Side-chain replacements in an antibody Fv against a bacterial two-component response regulator

Target, the response regulator: MNQRAAVIAVVDDDPQVLESLQELLESAGFTPRTFSSGAAFLAVGLSEVDVLITDIGMPDMDGFELQACVEEKHPHISIFLISGRHEKSDRKSSRTEKILRKPFDGHALLESIRRTLATHH

Starting Fv: VH: QVQLQQSGPRLVRPSQTLSLTCAISGDSITAKYVLYSWIRQSPSRGLEWLGRTILYNSPGNDYAVSVKSRITVNPDTSRNQFTLQLNSVTPEDTALYYCARFEYGTGSSSRTYWGQGTLVTVSS VL: QSALTQPASVSGSPGQSITISCTGTSSDLVLILLLTWYQQHPDKAPKVLLYYAKIRASGVSSRFSGSKSGNTASLTISGLQAEDQADYHCSSLLDETKLVFGGGTKLTVL

Predicted structure:
């Protein structure tokens, strides 16, 4: 059986974060797709995405707004919200348990993604 | 500094193919987070999106339902340009045709560039 | 039958403020979150005023401002000037793949 690698979209306005996460996800056998904004993701990035990892603190469309758009149209996409070191997570969604704080261990992130993907079936 | 320059015929006969070219200067057509479209404008229909292409990350085309059976948008990365082909034209295809580049950035870093426009008349 | 509805025309006198609405005909949140406002003078290509309903493009006067509420985006022009007489268009993405335009609004400065 040929199973395609899971497609993990990453949205963050920090290009160093995008590069680091891309390398991490590739090394774990995932197919990463990186975007510098929620608008870029919504406009050009939605094809065949399994998991969305998005920063919360983005200036034009924050991670909660992006989550709402994605949940409305693509409820099958699992969403991880990432907060900065000094941000407090707010309860704006029923999926608040998927909020990860920066900086985080790459191993812990990959395990969270794998657990989430296991529940898709 | 990004500029879009259109070229192509201004008169096309019914049943023929309308072909227009949009050349990009000042940046690569394969730049990240950009989408390229053809849009036309007429007094009766206003601004009407025809189709688009994406070359970054997940390349692909999509077309307006009204023209889907007749339209092709083709990127040419070696010439840094993209083209419109609209087959089997009728006088209802008479319009001012624009190409556009949509850059989806963070905040005010978003940019949109339009070509100069090409008035195409479809007439016997 | 655009997914975005604008009034056909609005008018105002110099120095006044006017507002142009753009209302989505579906519940698609992307329509309003990715909404772009354009100004178009005769015989010219559209020029972006605002991205994402409310973020001014570089070089655009602070007299132009945007807001969004529910399924409606609004463009406000304060301190109306003669040069503001133009067509105004809203646009966005429908179903994540299709660019859509409102019908346009002709602004007359009296």
């Amino acid at each position: 059986m040929n199973q395609r690698a899971a497609v993990i979209a990453v949205v963050d306005d920090d290009p160093q974060v995008l590069e680091s996460l891309q390398e991490l996800l590739e090394s774990a056998g995932f197919t990463p797709r990186t975007f510098s904004s929620g608008a870029a993701f919504l406009a050009v990035g939605l094809s065949e995405v399994d998991v969305l990892i998005t920063d919360i603190g983005m200036p034009d469309m924050d991670g909660f707004e992006l989550q709402a758009c994605v949940e409305e149209k693509h409820p099958h996409i699992s969403i991880f919200l990432i907060s900065g070191r000094h941000e407090k997570s707010d309860r704006k969604s029923s999926r608040t348990e998927k909020i990860l704080r920066k900086p985080f261990d790459g191993h812990a992130l990959l395990e969270s993604i794998r657990r989430t993907l296991a529940t898709h079936h | 500094q990004v500029q879009l320059q259109q070229s192509g015929p201004r008169l096309v006969r019914p049943s023929q193919t309308l072909s227009l070219t949009c050349a990009i200067s000042g940046d690569s057509i394969t730049a990240k987070y950009v989408l390229y479209s053809w849009i036309r404008q007429s007094p009766s229909r206003g601004l009407e999106w025809l189709g688009r292409t994406i070359l970054y990350n997940s390349p692909g085309n999509d077309y307006a339902v009204s023209v889907k059976s007749r339209i092709t948008v083709n990127p040419d990365t070696s010439r840094n340009q993209f083209t419109l082909q609209l087959n089997s034209v009728t006088p209802e295809d008479t319009a001012l045709y624009y190409c556009a580049r949509f850059e989806y950035g963070t905040g005010s870093s978003s940019r949109t560039y339009w070509g100069q426009g090409t008035l195409v008349t479809v007439s016997s | 039958q655009s997914a975005l509805t604008q009034p056909a025309s609005v008018s105002g006198s110099p120095g006044q403020s006017i507002t142009i609405s753009c209302t989505g005909t579906s519940s698609d949140l992307v329509l309003i979150l990715l909404l772009t406002w354009y100004q178009q003078h005769p015989d010219k290509a559209p020029k972006v005023l605002l991205y994402y309903a409310k973020i001014r493009a570089s070089g655009v006067s602070s007299r132009f401002s945007g807001s969004k509420s529910g399924n409606t985006a609004s463009l406000t022009i304060s301190g109306l000037q003669a040069e503001d007489q133009a067509d105004y268009h809203c646009s966005s993405l429908l179903d994540e793949t299709k660019l859509v335009f409102g019908g346009g609004t002709k602004l007359t400065v009296l």

Binder residues carry the prefix HC (heavy chain) or LC (light chain) and are numbered sequentially along each chain; unprefixed residues belong to the target. All structures and binding outcomes were computed, and none was measured.

The site centred on a nonpolar, largely helical patch of A39, A40, L42, A43, V44, M61 and C69. In the starting model, HC Y104, HC I54 and several aliphatic LC residues covered it. Around it lay polar groups, including S36, the acids D60 and E72, and the base K73. Each mutant was built on the best design so far, called the parent.

Relative to the parent, LC D95S made the Fv a far poorer predicted binder, and it was dropped. This CDR-L3 aspartate had only grazed K73, and the serine mutant could not be placed reliably on the target. Charge attraction or loop shape may have mattered, but so slight a contact did not explain the loss.

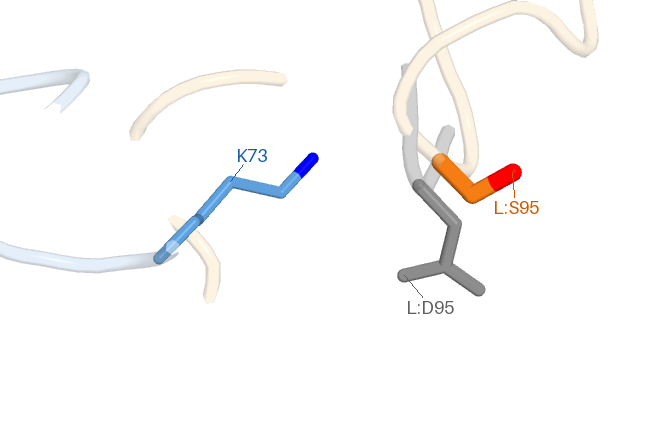
LC D95S laid onto the parent's pose near K73, with the old side chain gray, the new one orange and the target blue. The close-ups each come from a single predicted structure, whose polar contacts are dashed; some don't hold up in repeat predictions, and the text doesn't count them.

The pair LC I55S and LC E96D improved predicted binding and became the parent. In CDR-L2, serine hydrogen-bonded to D60, which isoleucine had merely brushed. In CDR-L3, the shorter acid kept the L46 packing and K73 salt bridge and added a hydrogen bond to H74, while LC D28 stopped packing against K73. Either new bond could have helped, since neither replacement was tested alone.

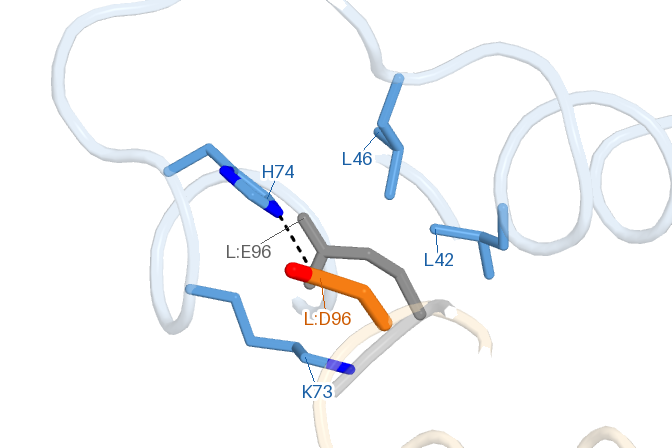
LC E96D with target L42, L46, K73 and H74.

With HC Y33D, modelled engagement intensified, and this mutant became the parent. The CDR-H1 tyrosine had lain against T34, F35 and A40 and hydrogen-bonded to the T34 backbone. Aspartate kept only the A40 contact, but neighbouring HC K32 took over the backbone bond. The smaller residue may have let the loop settle better against the target's strand.

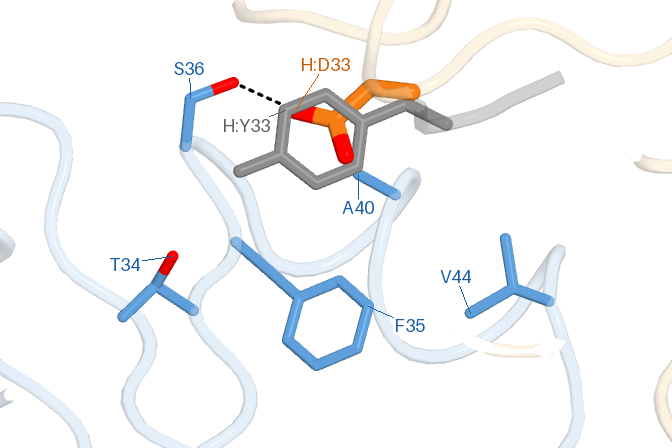
HC Y33D with target T34, F35, S36 and A40.

LC D28R gave an equivalent predicted binder and was not kept. The CDR-L1 aspartate had formed a salt bridge with K73 but sat near the like charge of E72. Arginine packed against K73, also a like charge, and LC L29 and LC V30 lost contact with C69. Beside this mixed pair, either charge apparently carried a cost.

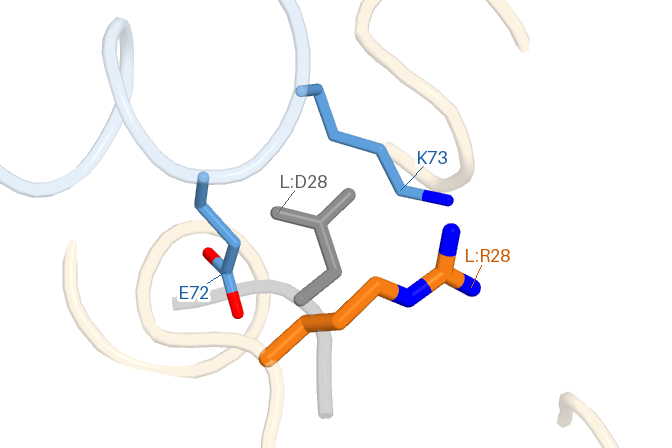
LC D28R with target E72 and K73.

HC G107S did essentially nothing to predicted binding, so the parent stayed. The CDR-H3 backbone still bonded to D60, and serine added a side-chain hydrogen bond to it. Such a bond may only repay the cost of displacing water.

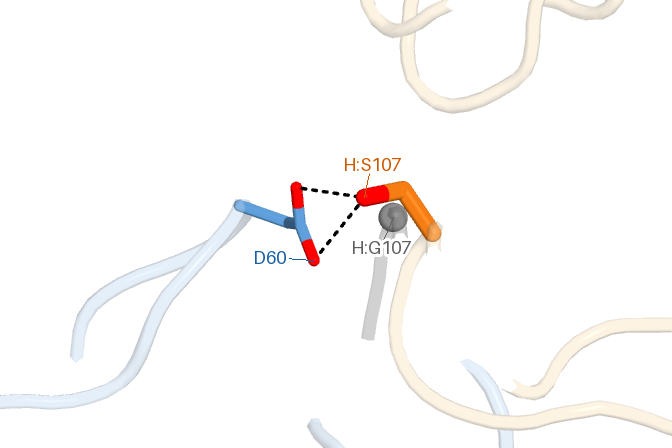
HC G107S with target D60.

With LC L34I, computed engagement remained steady, and leucine was retained. Both isomers packed from CDR-L1 against A39, L42 and M61, suggesting that either suited this nonpolar spot. Nearby, LC L33 lost M61, while HC L35 gained packing against A43 and LC L93 against L42.

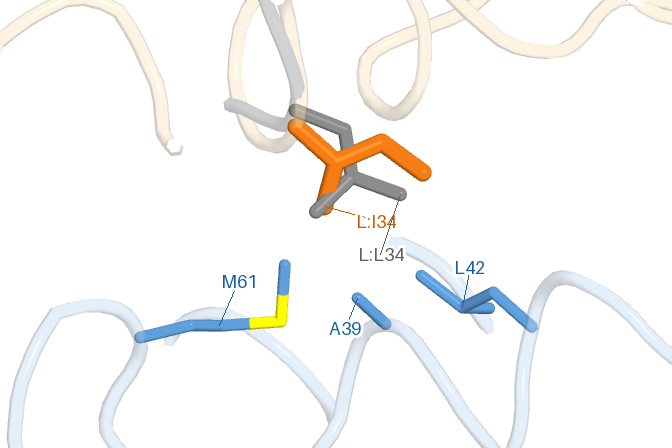
LC L34I with target A39, L42 and M61.

Together, HC N57I and LC L29I made a poorer predicted binder and were discarded. The CDR-H2 residue traded a marginal contact with T34 for one with V44. In CDR-L1, leucine had covered A68 and C69, whereas isoleucine reached only C69. Reduced packing on that helix was a plausible cause, though the two effects could not be separated.

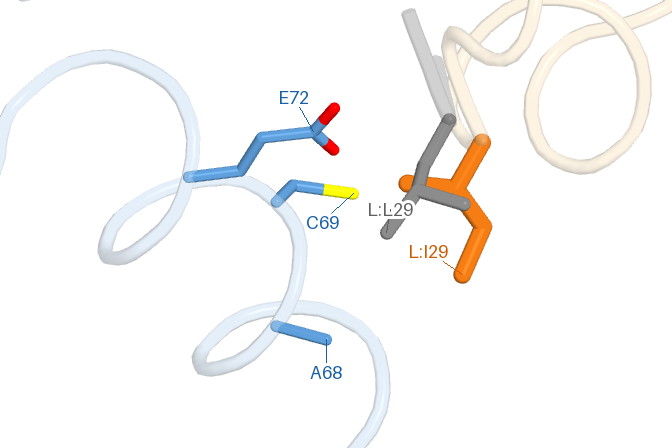
LC L29I with target A68, C69 and E72.

LC L34N sharply reduced predicted binding and was rejected. Leucine had packed against A39, L42 and M61, but asparagine scarcely reached A39, and LC L33 lost M61. A new salt bridge from LC D95 to K73 did not compensate. Asparagine is close to leucine in shape, so its polarity probably made it unsuited to this hydrophobic surface.

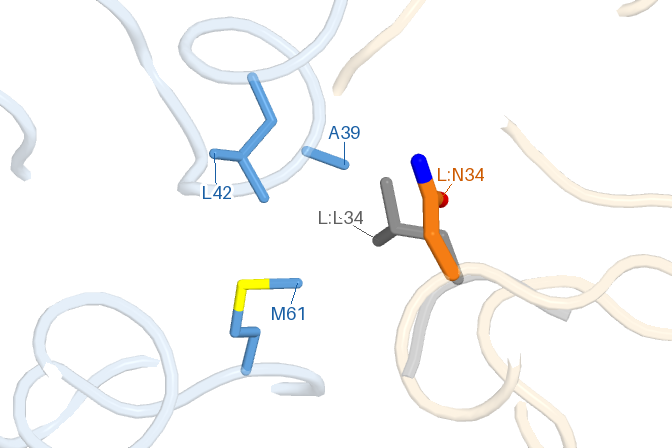
LC L34N with target A39, L42 and M61.

With HC D33E and HC G107Y, modelled engagement faded, and the parent stood. Glutamate left A40 to pack against S36 and hydrogen-bond with it, while HC K32 lost its bond to T34. Tyrosine found no stable partner, and the backbone bond from that position to D60 disappeared. The lost bonds may have outweighed the new ones, but neither replacement could be blamed alone.

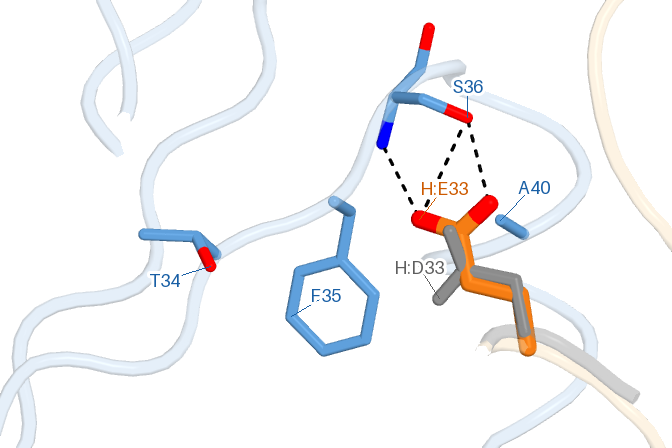
HC D33E with target T34, F35, S36 and A40.

HC I54V yielded an equivalent binder in the model and was not carried forward. This CDR-H2 position still packed against V44, and HC R52 gained a hydrogen bond to the A43 backbone. Isoleucine's extra carbon seemed dispensable.

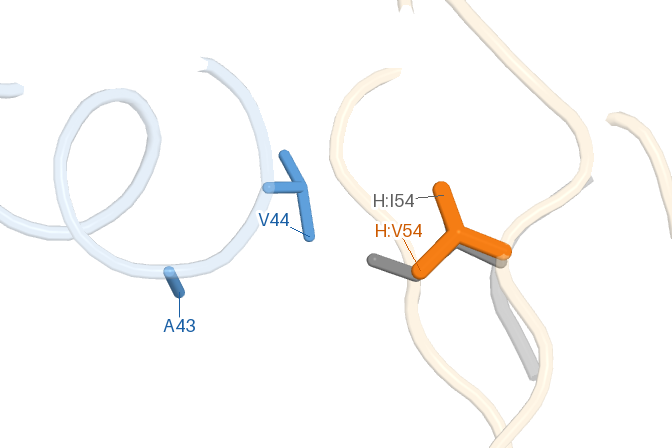
HC I54V with target A43 and V44.

Combining LC L34Y with LC L93I greatly reduced predicted binding, and both were dropped. Tyrosine kept A39 and L42 and bonded to the backbones of A39 and A43, but lost M61. LC I93 packed against A43 as leucine had. Farther off, the hydrogen bonds from HC K32 to T34 and HC G105 to S37 vanished. The bulky ring may have shifted the whole Fv, although a contribution from LC L93I could not be excluded.

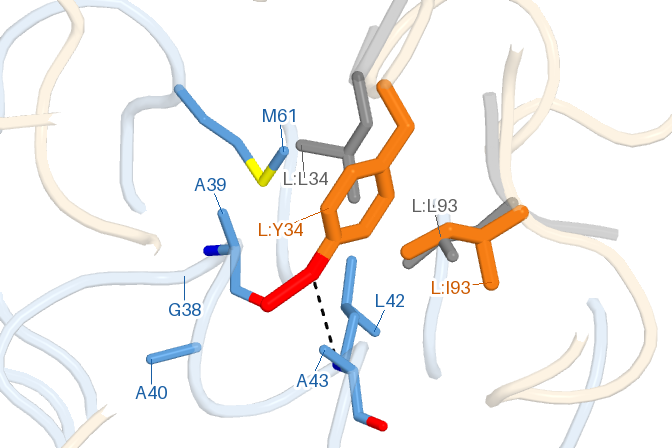
LC L34Y and LC L93I with target A39, L42, A43 and M61.

With LC T97G, expected engagement held steady, leaving the parent in place. The CDR-L3 threonine had no lasting target contact, and glycine only skimmed L42 and A43. Gains elsewhere, including a bond from HC D33 to the S36 backbone, perhaps offset losses such as the bond from LC D96 to H74.

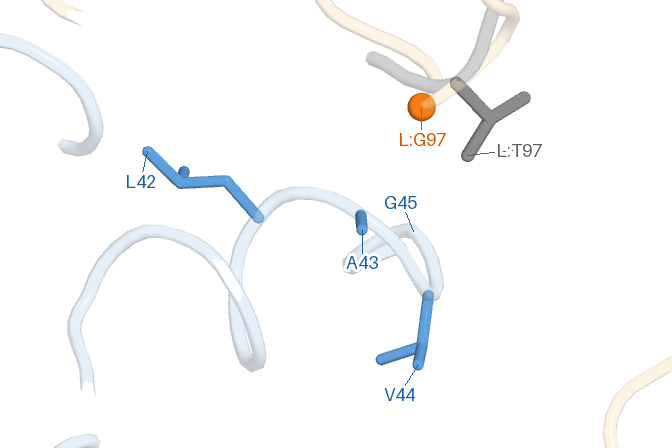
LC T97G with target L42, A43, V44 and G45.

LC K98I produced an equivalent predicted binder and was set aside. Neither side chain at this CDR-L3 position made a persistent contact with the target, which probably explained why removing the charge mattered so little.

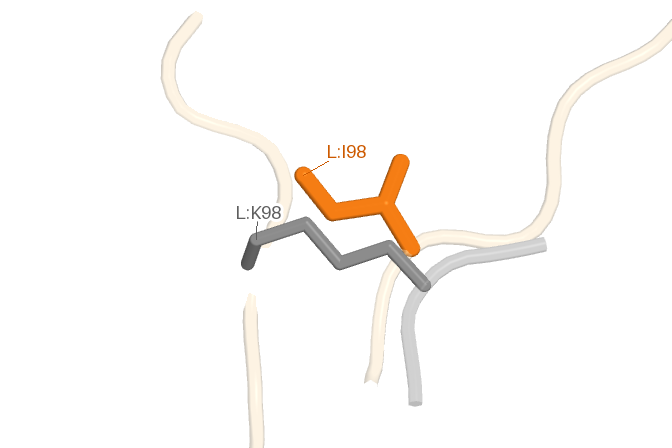
LC K98I, with no target residue near enough to draw.

HC L35A improved predicted binding and became the parent. The CDR-H1 leucine had lightly touched A43, and alanine lay just as lightly against V44, while HC R52 gained a hydrogen bond to the A43 backbone. That bond had also appeared with HC I54V and LC K98I without benefit, so the contacts did not fully explain the gain. Relief of crowding was one possibility.

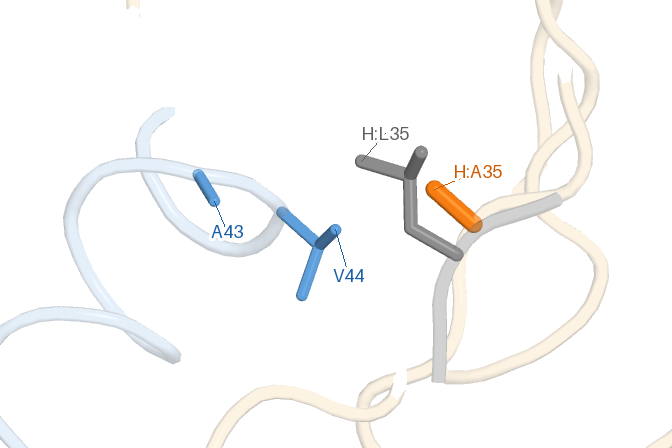
HC L35A with target A43 and V44.

LC S27R had essentially no effect on computed binding and was not kept. The CDR-L1 serine had been at the edge of contact with E72, and arginine formed no stable interaction despite its complementary charge. Some packing against A39 and M61 was lost elsewhere without evident cost.

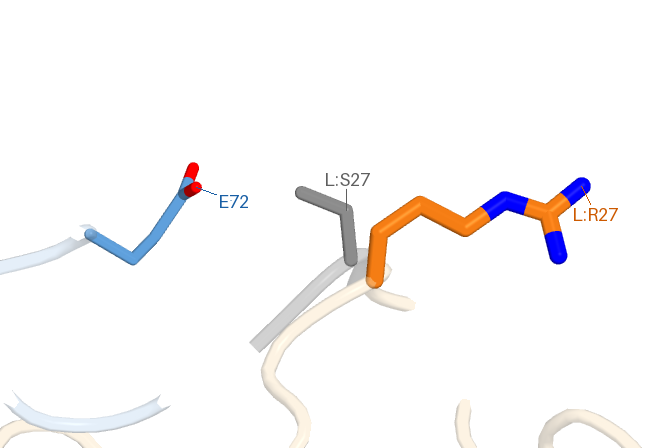
LC S27R with target E72.

HC I54L left the Fv an equivalent predicted binder, and isoleucine stayed. Leucine also packed against V44, although other residues lost contacts with R33, A39 and M61. As with valine, aliphatic character seemed to matter more here than exact shape.

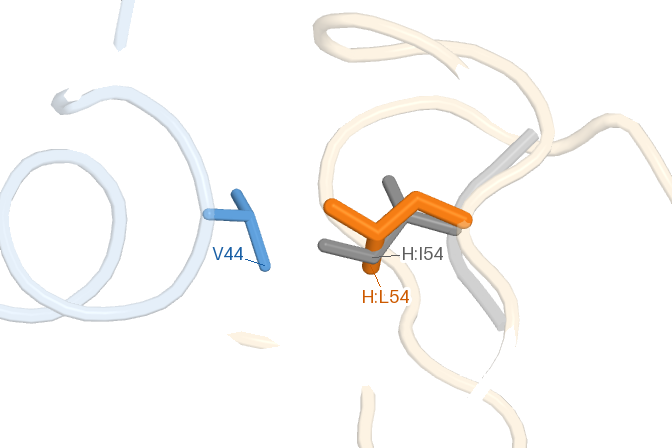
HC I54L with target V44.

The best design overall carried HC Y33D, HC L35A, LC I55S and LC E96D. It was predicted to bind far better than the start, with a confidently modelled interface.

Final Fv: VH: QVQLQQSGPRLVRPSQTLSLTCAISGDSITAKDVAYSWIRQSPSRGLEWLGRTILYNSPGNDYAVSVKSRITVNPDTSRNQFTLQLNSVTPEDTALYYCARFEYGTGSSSRTYWGQGTLVTVSS VL: QSALTQPASVSGSPGQSITISCTGTSSDLVLILLLTWYQQHPDKAPKVLLYYAKSRASGVSSRFSGSKSGNTASLTISGLQAEDQADYHCSSLLDDTKLVFGGGTKLTVL

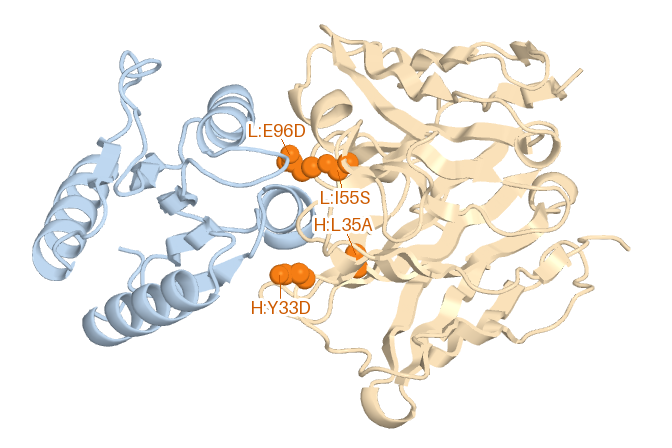
The final complex, with the target pale blue, the binder pale orange and side chains that differ from the start as orange spheres.

Against this target, the predictions favored a nonpolar centre with short polar side chains around it. At the centre, LC 34 was best as leucine or isoleucine against A39, L42 and M61, and HC 54 accepted isoleucine, valine or leucine against V44. HC Y104 and LC Y52 supplied aromatic packing, though neither was varied. At the rim, the models favored keeping LC D95 near K73, and pairing serine at LC 55, facing D60, with aspartate at LC 96, facing K73 and H74. In CDR-H1 they preferred smaller residues, aspartate at HC 33 and alanine at HC 35.

The predictions argued most clearly against a polar amide at LC 34 and serine in place of the acid at LC 95. They also disfavored, as pairs, LC L34Y with LC L93I, HC D33E with HC G107Y, and HC N57I with LC L29I. An added hydrogen bond or salt bridge was no guarantee of better predicted binding, least of all when central packing was lost.